The surface covered in this work belongs to a flavin reductase family protein. It takes in a helix near the N terminus and neighbouring strands and loops, mixing exposed arginines with hydrophobic side chains. The binder was a nanobody that met this patch mainly through CDR3.

Target sequence: MTHNPGNDATDGISPLEFRQTLGRFASGVTIVTAQDGEERRGMTASAFVSVSLTPPLILVSVDKRAHMHALLGQEDVTHFGVNVLSAAQRHLSDHFAGRPGPDEQVPWFMHERVPLIGGTIAQLVCRKHEVIEAGDHTLYLGFVEYSRYTDDDPLLYFRGQYHELG

Starting nanobody: QVQLVESGGGLVQPGGSLRLSCVDSRSDSGGYTTNWYRQAPGKERELVAALNDEGDTDYADSVKGRFTISRDNAKNTVYLQMRDLKPEDTAVYYCNLFDSLFLYLGPWGQGTQVTVSS

Backbone model:
Amino acid sequence: MTHNPGNDATDGISPLEFRQTLGRFASGVTIVTAQDGEERRGMTASAFVSVSLTPPLILVSVDKRAHMHALLGQEDVTHFGVNVLSAAQRHLSDHFAGRPGPDEQVPWFMHERVPLIGGTIAQLVCRKHEVIEAGDHTLYLGFVEYSRYTDDDPLLYFRGQYHELG
Amino acid sequence: QVQLVESGGGLVQPGGSLRLSCVDSRSDSGGYTTNWYRQAPGKERELVAALNDEGDTDYADSVKGRFTISRDNAKNTVYLQMRDLKPEDTAVYYCNLFDSLFLYLGPWGQGTQVTVSS
């Protein structure tokens, strides 16, 4: 495969090409959650990967400019949640992505000291395992200490649009 | 500091037309979803139109058939062409870039006022 004339091997592919190519990888939608003092914080994220069974590890990728990045970078923030959205929860994806909307009631609940979101099809409670800087993002490996799931259908994301199974 | 700049607002009579412009000072505004939102006095900001990096468009029901979103890549500009304007279209209009791969919203600009009255 050849590069465009304006993109030699040292520069890599353009941001447009990167976004369009990677948009072909359909995904679920997650909300990464953490406690910030007395407040609960969340961030919409599609960059979630299962990493290992032994030990049980996952990975989330977080933009360095996000408030969640600053929060997860604090040494005293040892845990975070990952909440996989159901097909009925597009409004929460929009909310935690920062889009304005009429419904801001988030069904928070706590597992021990970690905030989670009710009605989601899966929840994970993760202890920070390793923190890896990767360009304009930081990768947070999480050791999964607790999980729960339902049989409800997922919210899907593909080529910049939300979808449902079916 | 990078900012989106909206322009093209103004005072227009009912039935009139305006074209709003959204210019991103960055070198590549492609690869994002560009949204137009509007906020009328006393109301919440609402999505009016969206154009993603694949060329797909979406419109609020209240503006379908009257508004058209488009992009001029040579000028790094996204337009909102508004036709058959009505008094209920009176609002401050904001453009905003949404990262359609990483799913987060960029910052807001100051907006451009559209006023539709006799």

All structures and outcomes here were predicted by computation, and none was tested experimentally. Numbering is sequential along each chain and follows no antibody scheme. Every replacement was in the nanobody, and each candidate was compared with the template, the best design up to then.

## Candidate 1

Asp53→Thr/Leu105→Ile left predicted binding about the same, and the starting design remained the template. In CDR2, Thr53 gave up a backbone hydrogen bond to target Gln20. In CDR3, Ile105 kept its backbone bond to target Ala97 and lay against Gly98 and Arg99, much as leucine had.

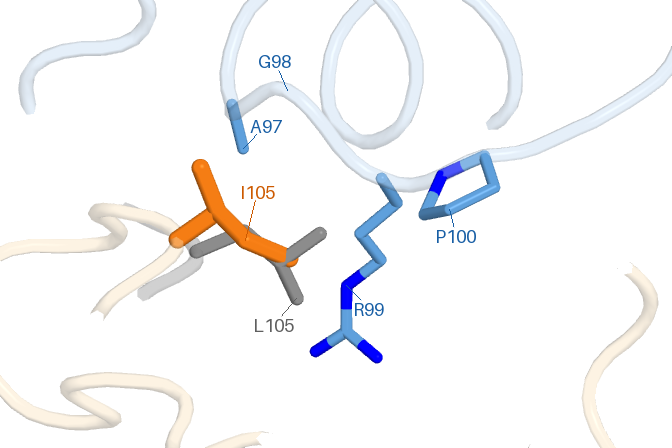
Leu105→Ile beside target Ala97, Gly98, Arg99 and Pro100, with the old side chain gray, the new one orange and target residues blue. Only one of the repeated predictions is pictured each time, with dashes for its possible hydrogen bonds; some don't hold up in repeat predictions, and the text doesn't count them.

## Candidate 2

Glu54→His/Asp56→Tyr/Ser100→Ile was predicted to weaken binding and was dropped. The nanobody could not be placed reliably, so its new contacts were unknown. Glu54 had formed salt bridges with target Arg24 and Arg159, and removing its charge was one plausible cause.

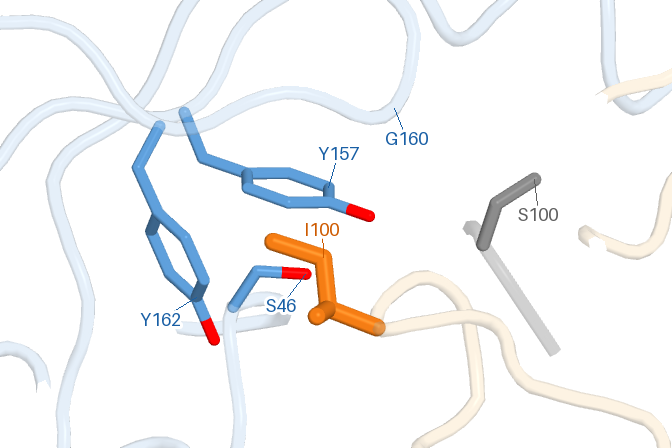
Ser100→Ile, laid onto the earlier design's pose, near target Ser46, Tyr157, Gly160 and Tyr162.

## Candidate 3

With Gly31→Ala/Ser100→Trp/Tyr104→Trp, predicted binding was weaker. Ala31 reached target Pro15 and Leu16, Trp100 spread over Arg19, Arg159 and Gly160, and Trp104 covered Asp63, Arg65 and Ala66. However, position 104 lost its hydrogen bond to Asp63, and binder Glu54 its salt bridge to Arg24. The added bulk may have shifted the loops.

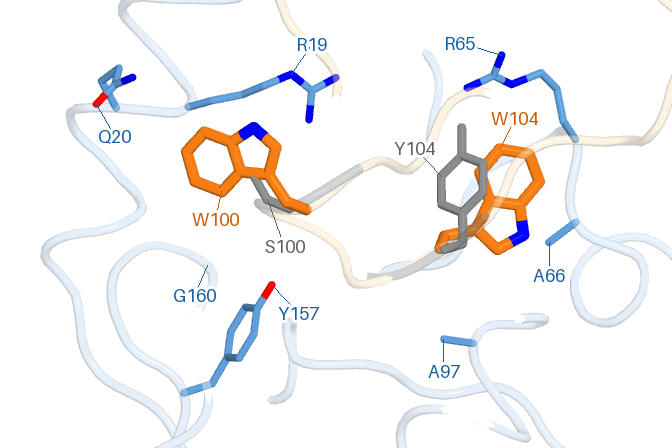
Tyr104→Trp and Ser100→Trp among target Arg19, Arg65, Ala66, Tyr157 and Gly160.

## Candidate 4

Gly30→Pro/Leu101→Arg was predicted to weaken binding greatly, and no dependable binding arrangement emerged. Leu101 had nestled against target Phe18, Arg19 and Leu22. A positive charge probably suited that largely hydrophobic spot poorly, though proline might also have distorted CDR1.

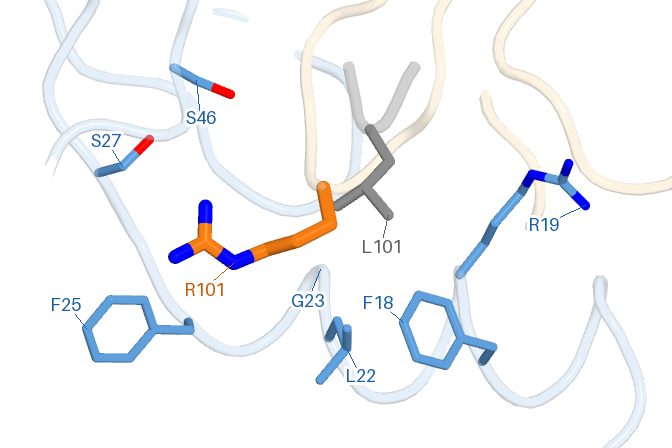
Leu101→Arg near target Phe18, Arg19, Leu22 and Ser46.

## Candidate 5

Asp56→Glu/Leu105→Phe made no clear difference to predicted binding. Glu56, like aspartate, only grazed target Gln161. Phe105 kept the backbone bond to Ala97 and leaned on the adjoining loop, while binder Phe98 lost contact with Ala97 and Arg99, so one ring may have stood in for another.

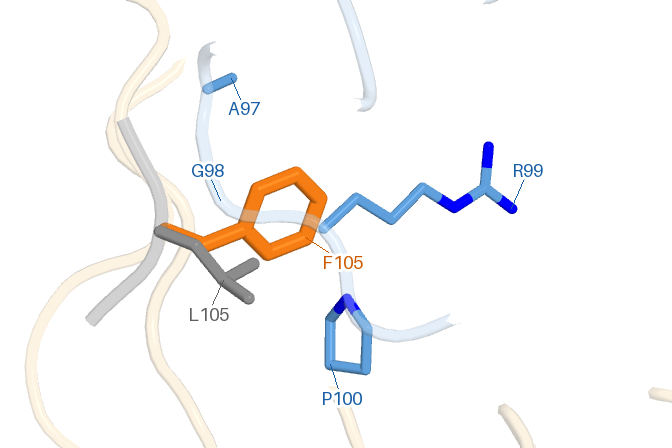
Leu105→Phe beside target Ala97, Gly98, Arg99 and Pro100.

## Candidate 6

After Asp28→Glu/Tyr104→Leu/Leu105→Glu, predicted binding was essentially unchanged. Glu28 lay clear of the target, which aspartate had hardly reached. Leu104 traded the hydrogen bond to target Asp63 for nonpolar contact with Asp63 and Arg65, and Glu105 retained the backbone bond to Ala97. Neither original CDR3 side chain seemed essential.

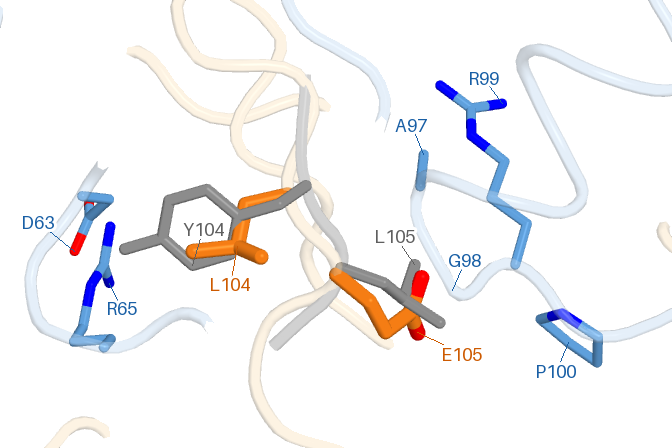
Leu105→Glu and Tyr104→Leu near target Asp63, Arg65, Ala97 and Arg99.

## Candidate 7

Gly30→Ser/Ser100→Tyr/Leu103→Tyr also left predicted binding about level. Ser30 stayed peripheral, and Tyr100 added contact with target Arg159 and Gly160. Leu103 had touched target Thr44, Ser46 and Tyr157; tyrosine also reached Ala45 and Ala97 and hydrogen-bonded to Ser46. Binder Leu101 lost its backbone bond to Ser46, perhaps offsetting these gains.

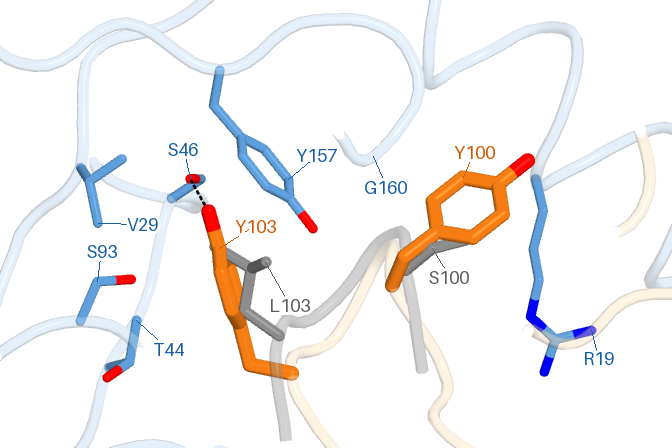
Leu103→Tyr and Ser100→Tyr among target Thr44, Ser46, Tyr157 and Gly160.

## Candidate 8

Predicted binding was weaker with Asp99→Glu/Leu101→Ser. Glu99 preserved the salt bridge to target Arg19. Ser101 kept the backbone bond to Ser46 but no longer covered Phe18, Arg19 or Leu22, making lost hydrophobic contact the likelier cause.

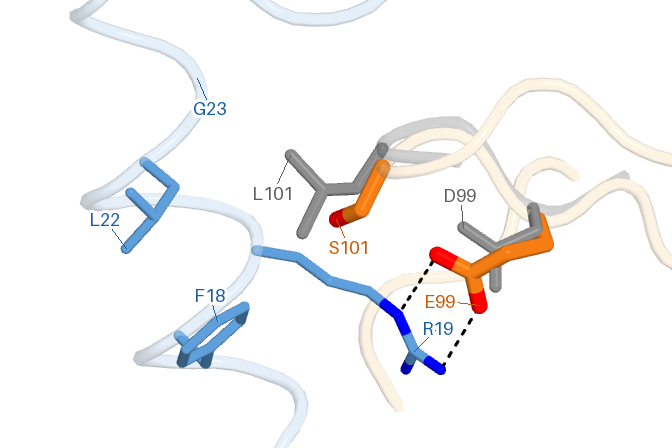
Leu101→Ser and Asp99→Glu near target Phe18, Arg19 and Leu22.

## Candidate 9

Asp56→Thr/Phe102→Thr was predicted to weaken binding. Thr56 lost an already faint contact with target Gln161. Phe102 had rested against target His137, whereas the shorter threonine only brushed it. Removing that interaction without supplying another may have been the cost.

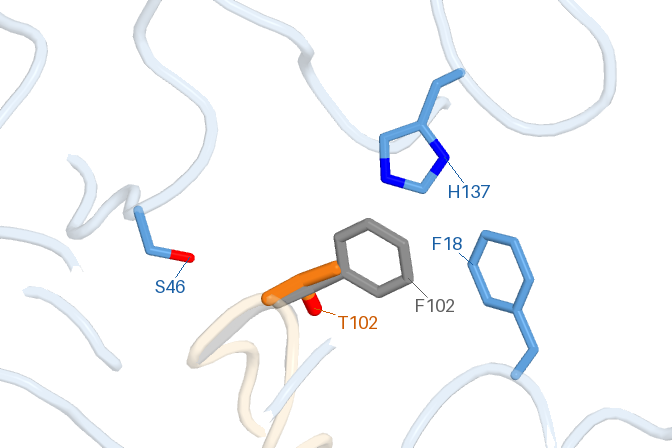
Phe102→Thr near target Phe18, Ser46 and His137.

## Candidate 10

Asn52→Thr/Tyr104→Arg had little effect on predicted binding, so the starting design was still the template. Thr52 withdrew from marginal contact with target Arg159 and Gln161. Arg104 replaced the hydrogen bond to Asp63 with a salt bridge, whose value nearby target Arg65 may have limited.

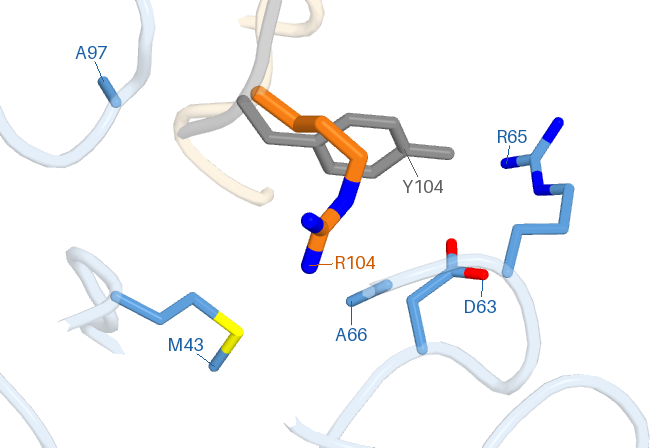
Tyr104→Arg near target Asp63, Arg65 and Ala66.

## Candidate 11

Gly31→Val/Tyr32→Asn/Ser100→Glu gave weaker predicted binding. Val31 gained contact with target Leu16, Asn32 still hydrogen-bonded to Arg19, and Glu100 kept the backbone bond to Tyr157. Binder Asp53 lost its backbone bond to Gln20, but the contacts offered no clear explanation.

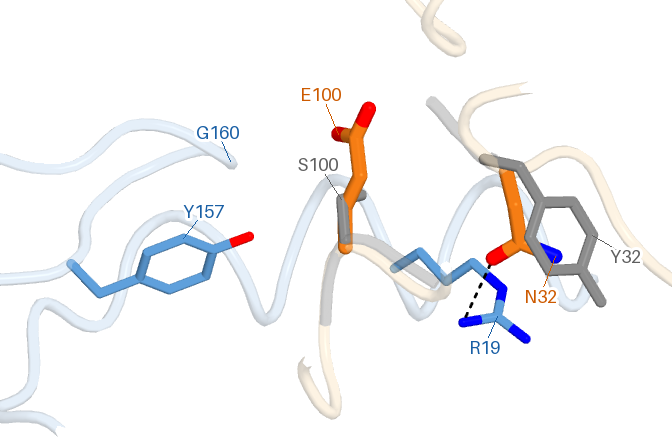
Ser100→Glu and Tyr32→Asn near target Arg19, Tyr157 and Gly160.

## Candidate 12

Ser100→Pro/Leu103→Phe was predicted to strengthen binding, and this candidate became the template. Binder Pro100 kept the backbone bond to target Tyr157 and may have stiffened CDR3. Phe103 extended leucine's contacts to target Ala45 and Ala97, although binder residues 101 and 105 lost their backbone bonds to Ser46 and Ala97.

Tyrosine had covered the same area in candidate 7 without a net gain, so the proline, the absent hydroxyl or both could have mattered.

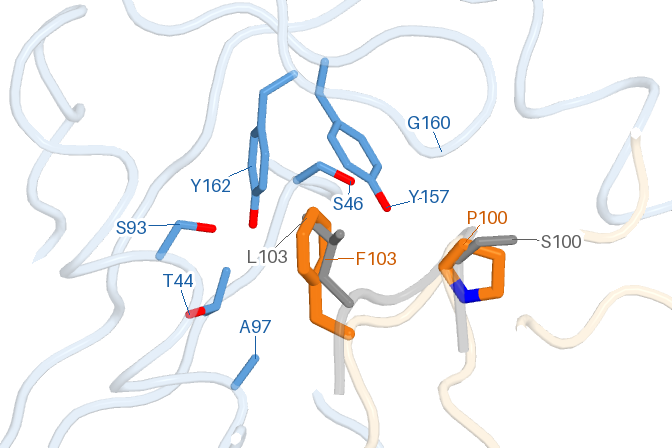
Leu103→Phe and Ser100→Pro among target Thr44, Ser46, Ala97 and Tyr157.

## Candidate 13

With Thr33→Glu/Asp56→Trp, predicted binding was stronger, and both replacements were carried forward. Thr33 in CDR1 had made no lasting contact, but glutamate formed a salt bridge with target Arg99. Trp56 laid its broad ring against Arg159 and Gln161, where aspartate had scarcely reached. Either new interaction could have supplied the gain.

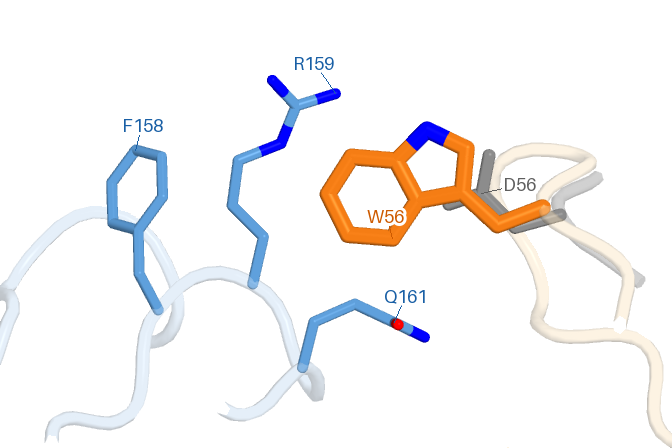
Asp56→Trp beside target Phe158, Arg159 and Gln161.

## Candidate 14

Asp53→Glu/Leu105→Thr left predicted binding much as it was, and the template stood. Thr105 hydrogen-bonded to the backbone of target Ala97 and touched Gly98, where leucine had by then sat loosely. Possibly balancing this, position 53 lost its hydrogen bond to Gln20, and binder Trp56 left Arg159.

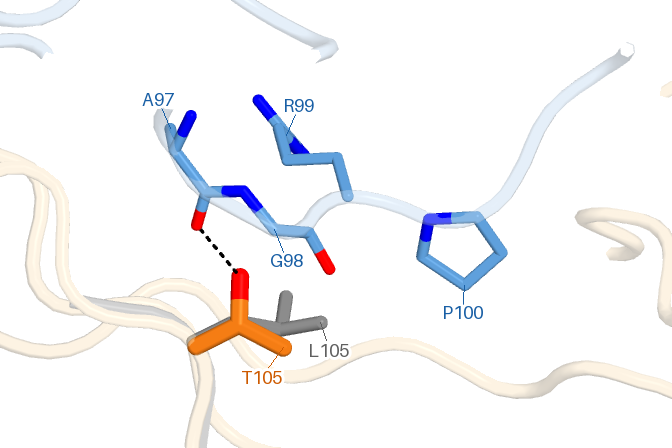
Leu105→Thr beside target Ala97, Gly98, Arg99 and Pro100.

## Candidate 15

Asn52→Gly/Phe102→Asn/Leu105→Thr was predicted to strengthen binding, and all three entered the template. Gly52 shed marginal contacts, Asn102 exchanged ring contact with target His137 for a hydrogen bond, and Thr105 again bonded to the Ala97 backbone.

Binder Asp99 gained a salt bridge to target Arg65, despite approaching the like charge of Asp63, while Leu101 lost Leu22 and Trp56 lost Arg159. Unlike threonine in candidate 9, asparagine still engaged His137, which may have helped, but no replacement was isolated.

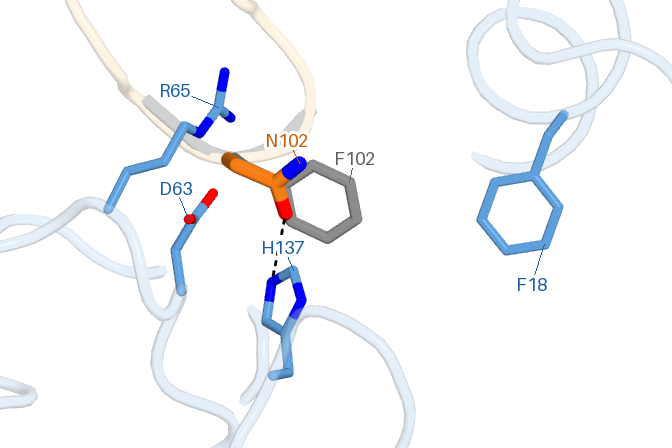
Phe102→Asn near target Phe18, Asp63, Arg65 and His137.

## Candidate 16

Predicted binding hardly moved with Tyr32→Phe/Tyr104→Glu, and neither was kept. Phe32 stayed against target Arg19 without tyrosine's hydrogen bond. Glu104 turned contact with Arg65 into a salt bridge but sat near negatively charged Asp63, and binder Asp99 lost its own bridge to Arg65. One acid apparently displaced another.

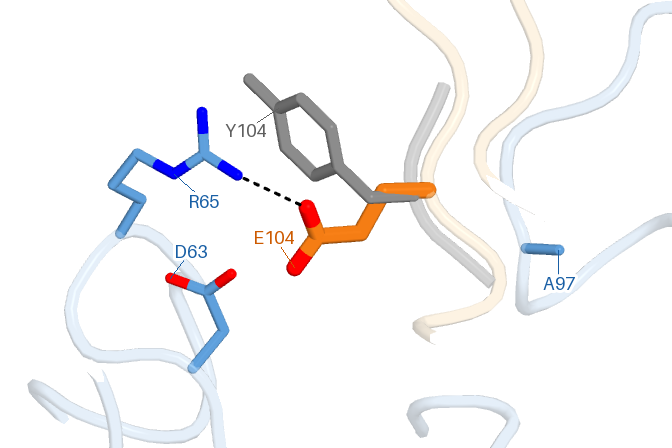
Tyr104→Glu near target Asp63, Arg65 and Ala97.

## Candidate 17

Phe98→Tyr/Phe103→Lys gave weaker predicted binding and was set aside. Tyr98 preserved the contacts with target Ala97 and Arg99. Lys103 hydrogen-bonded to Ser46 and still touched Thr44 and Tyr157, but lost Ala45 and Ala97. A flexible, charged chain probably filled this site less well than a ring.

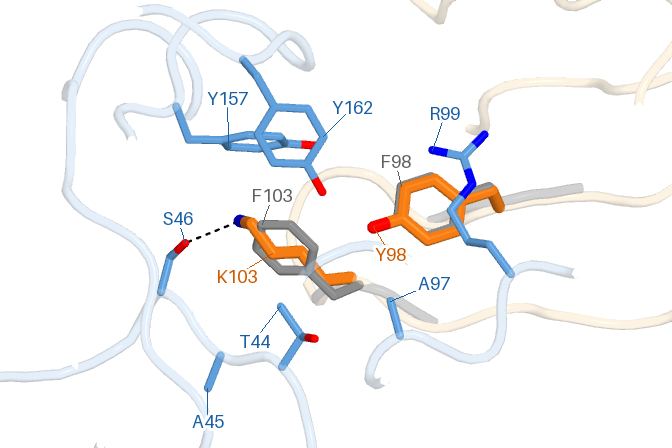
Phe103→Lys and Phe98→Tyr among target Thr44, Ser46, Ala97, Arg99 and Tyr157.

## The resulting design

Candidate 15 was the best overall, carrying Thr33→Glu/Asn52→Gly/Asp56→Trp/Ser100→Pro/Phe102→Asn/Leu103→Phe/Leu105→Thr. Its predicted binding was far stronger than that of the starting nanobody, and its interface was modelled with confidence.

Final sequence: QVQLVESGGGLVQPGGSLRLSCVDSRSDSGGYETNWYRQAPGKERELVAALGDEGWTDYADSVKGRFTISRDNAKNTVYLQMRDLKPEDTAVYYCNLFDPLNFYTGPWGQGTQVTVSS

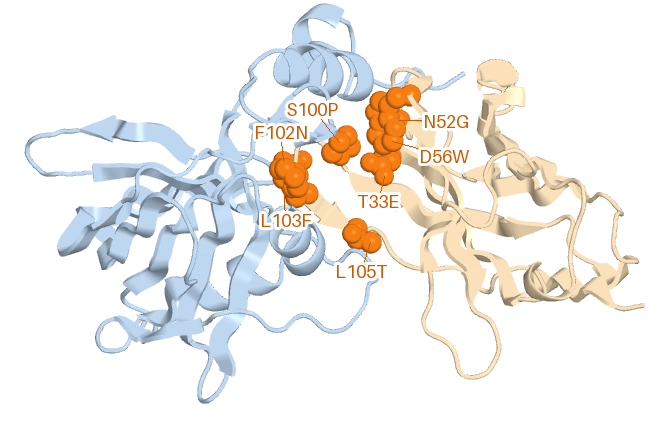
The final complex, with the target pale blue, the nanobody pale orange and side chains that differ from the start as orange spheres.

## What the target wants

The predictions favored hydrophobic anchors in CDR3: leucine at 101 against target Phe18 and Arg19, and phenylalanine at 103 across Thr44, Ala45, Ser46, Ala97 and Tyr157. Alongside them, the best design had proline at 100, holding a backbone bond to Tyr157, and asparagine at 102, hydrogen-bonded to His137.

Around this core, the predictions favored acids facing the target's arginines: Glu33 for Arg99, Glu54 for Arg24 and Arg159, and Asp99 for Arg19 and Arg65. Aromatic side chains supplied further cover, with Tyr32 on target Arg19, Trp56 on Gln161, Phe98 on Ala97 and Arg99, and framework Tyr37 and Trp108 on target Pro100. Binder positions 104 and 105 tolerated varied chemistry, and neither charge at 104 brought a clear gain beside target Asp63 and Arg65.

Because replacements always came in groups, each preference remained an inference. The predictions argued most against a charged or small polar residue at 101, and also against lysine at 103, loss of the acid at 54, and a side chain at 102 that fails to engage target His137.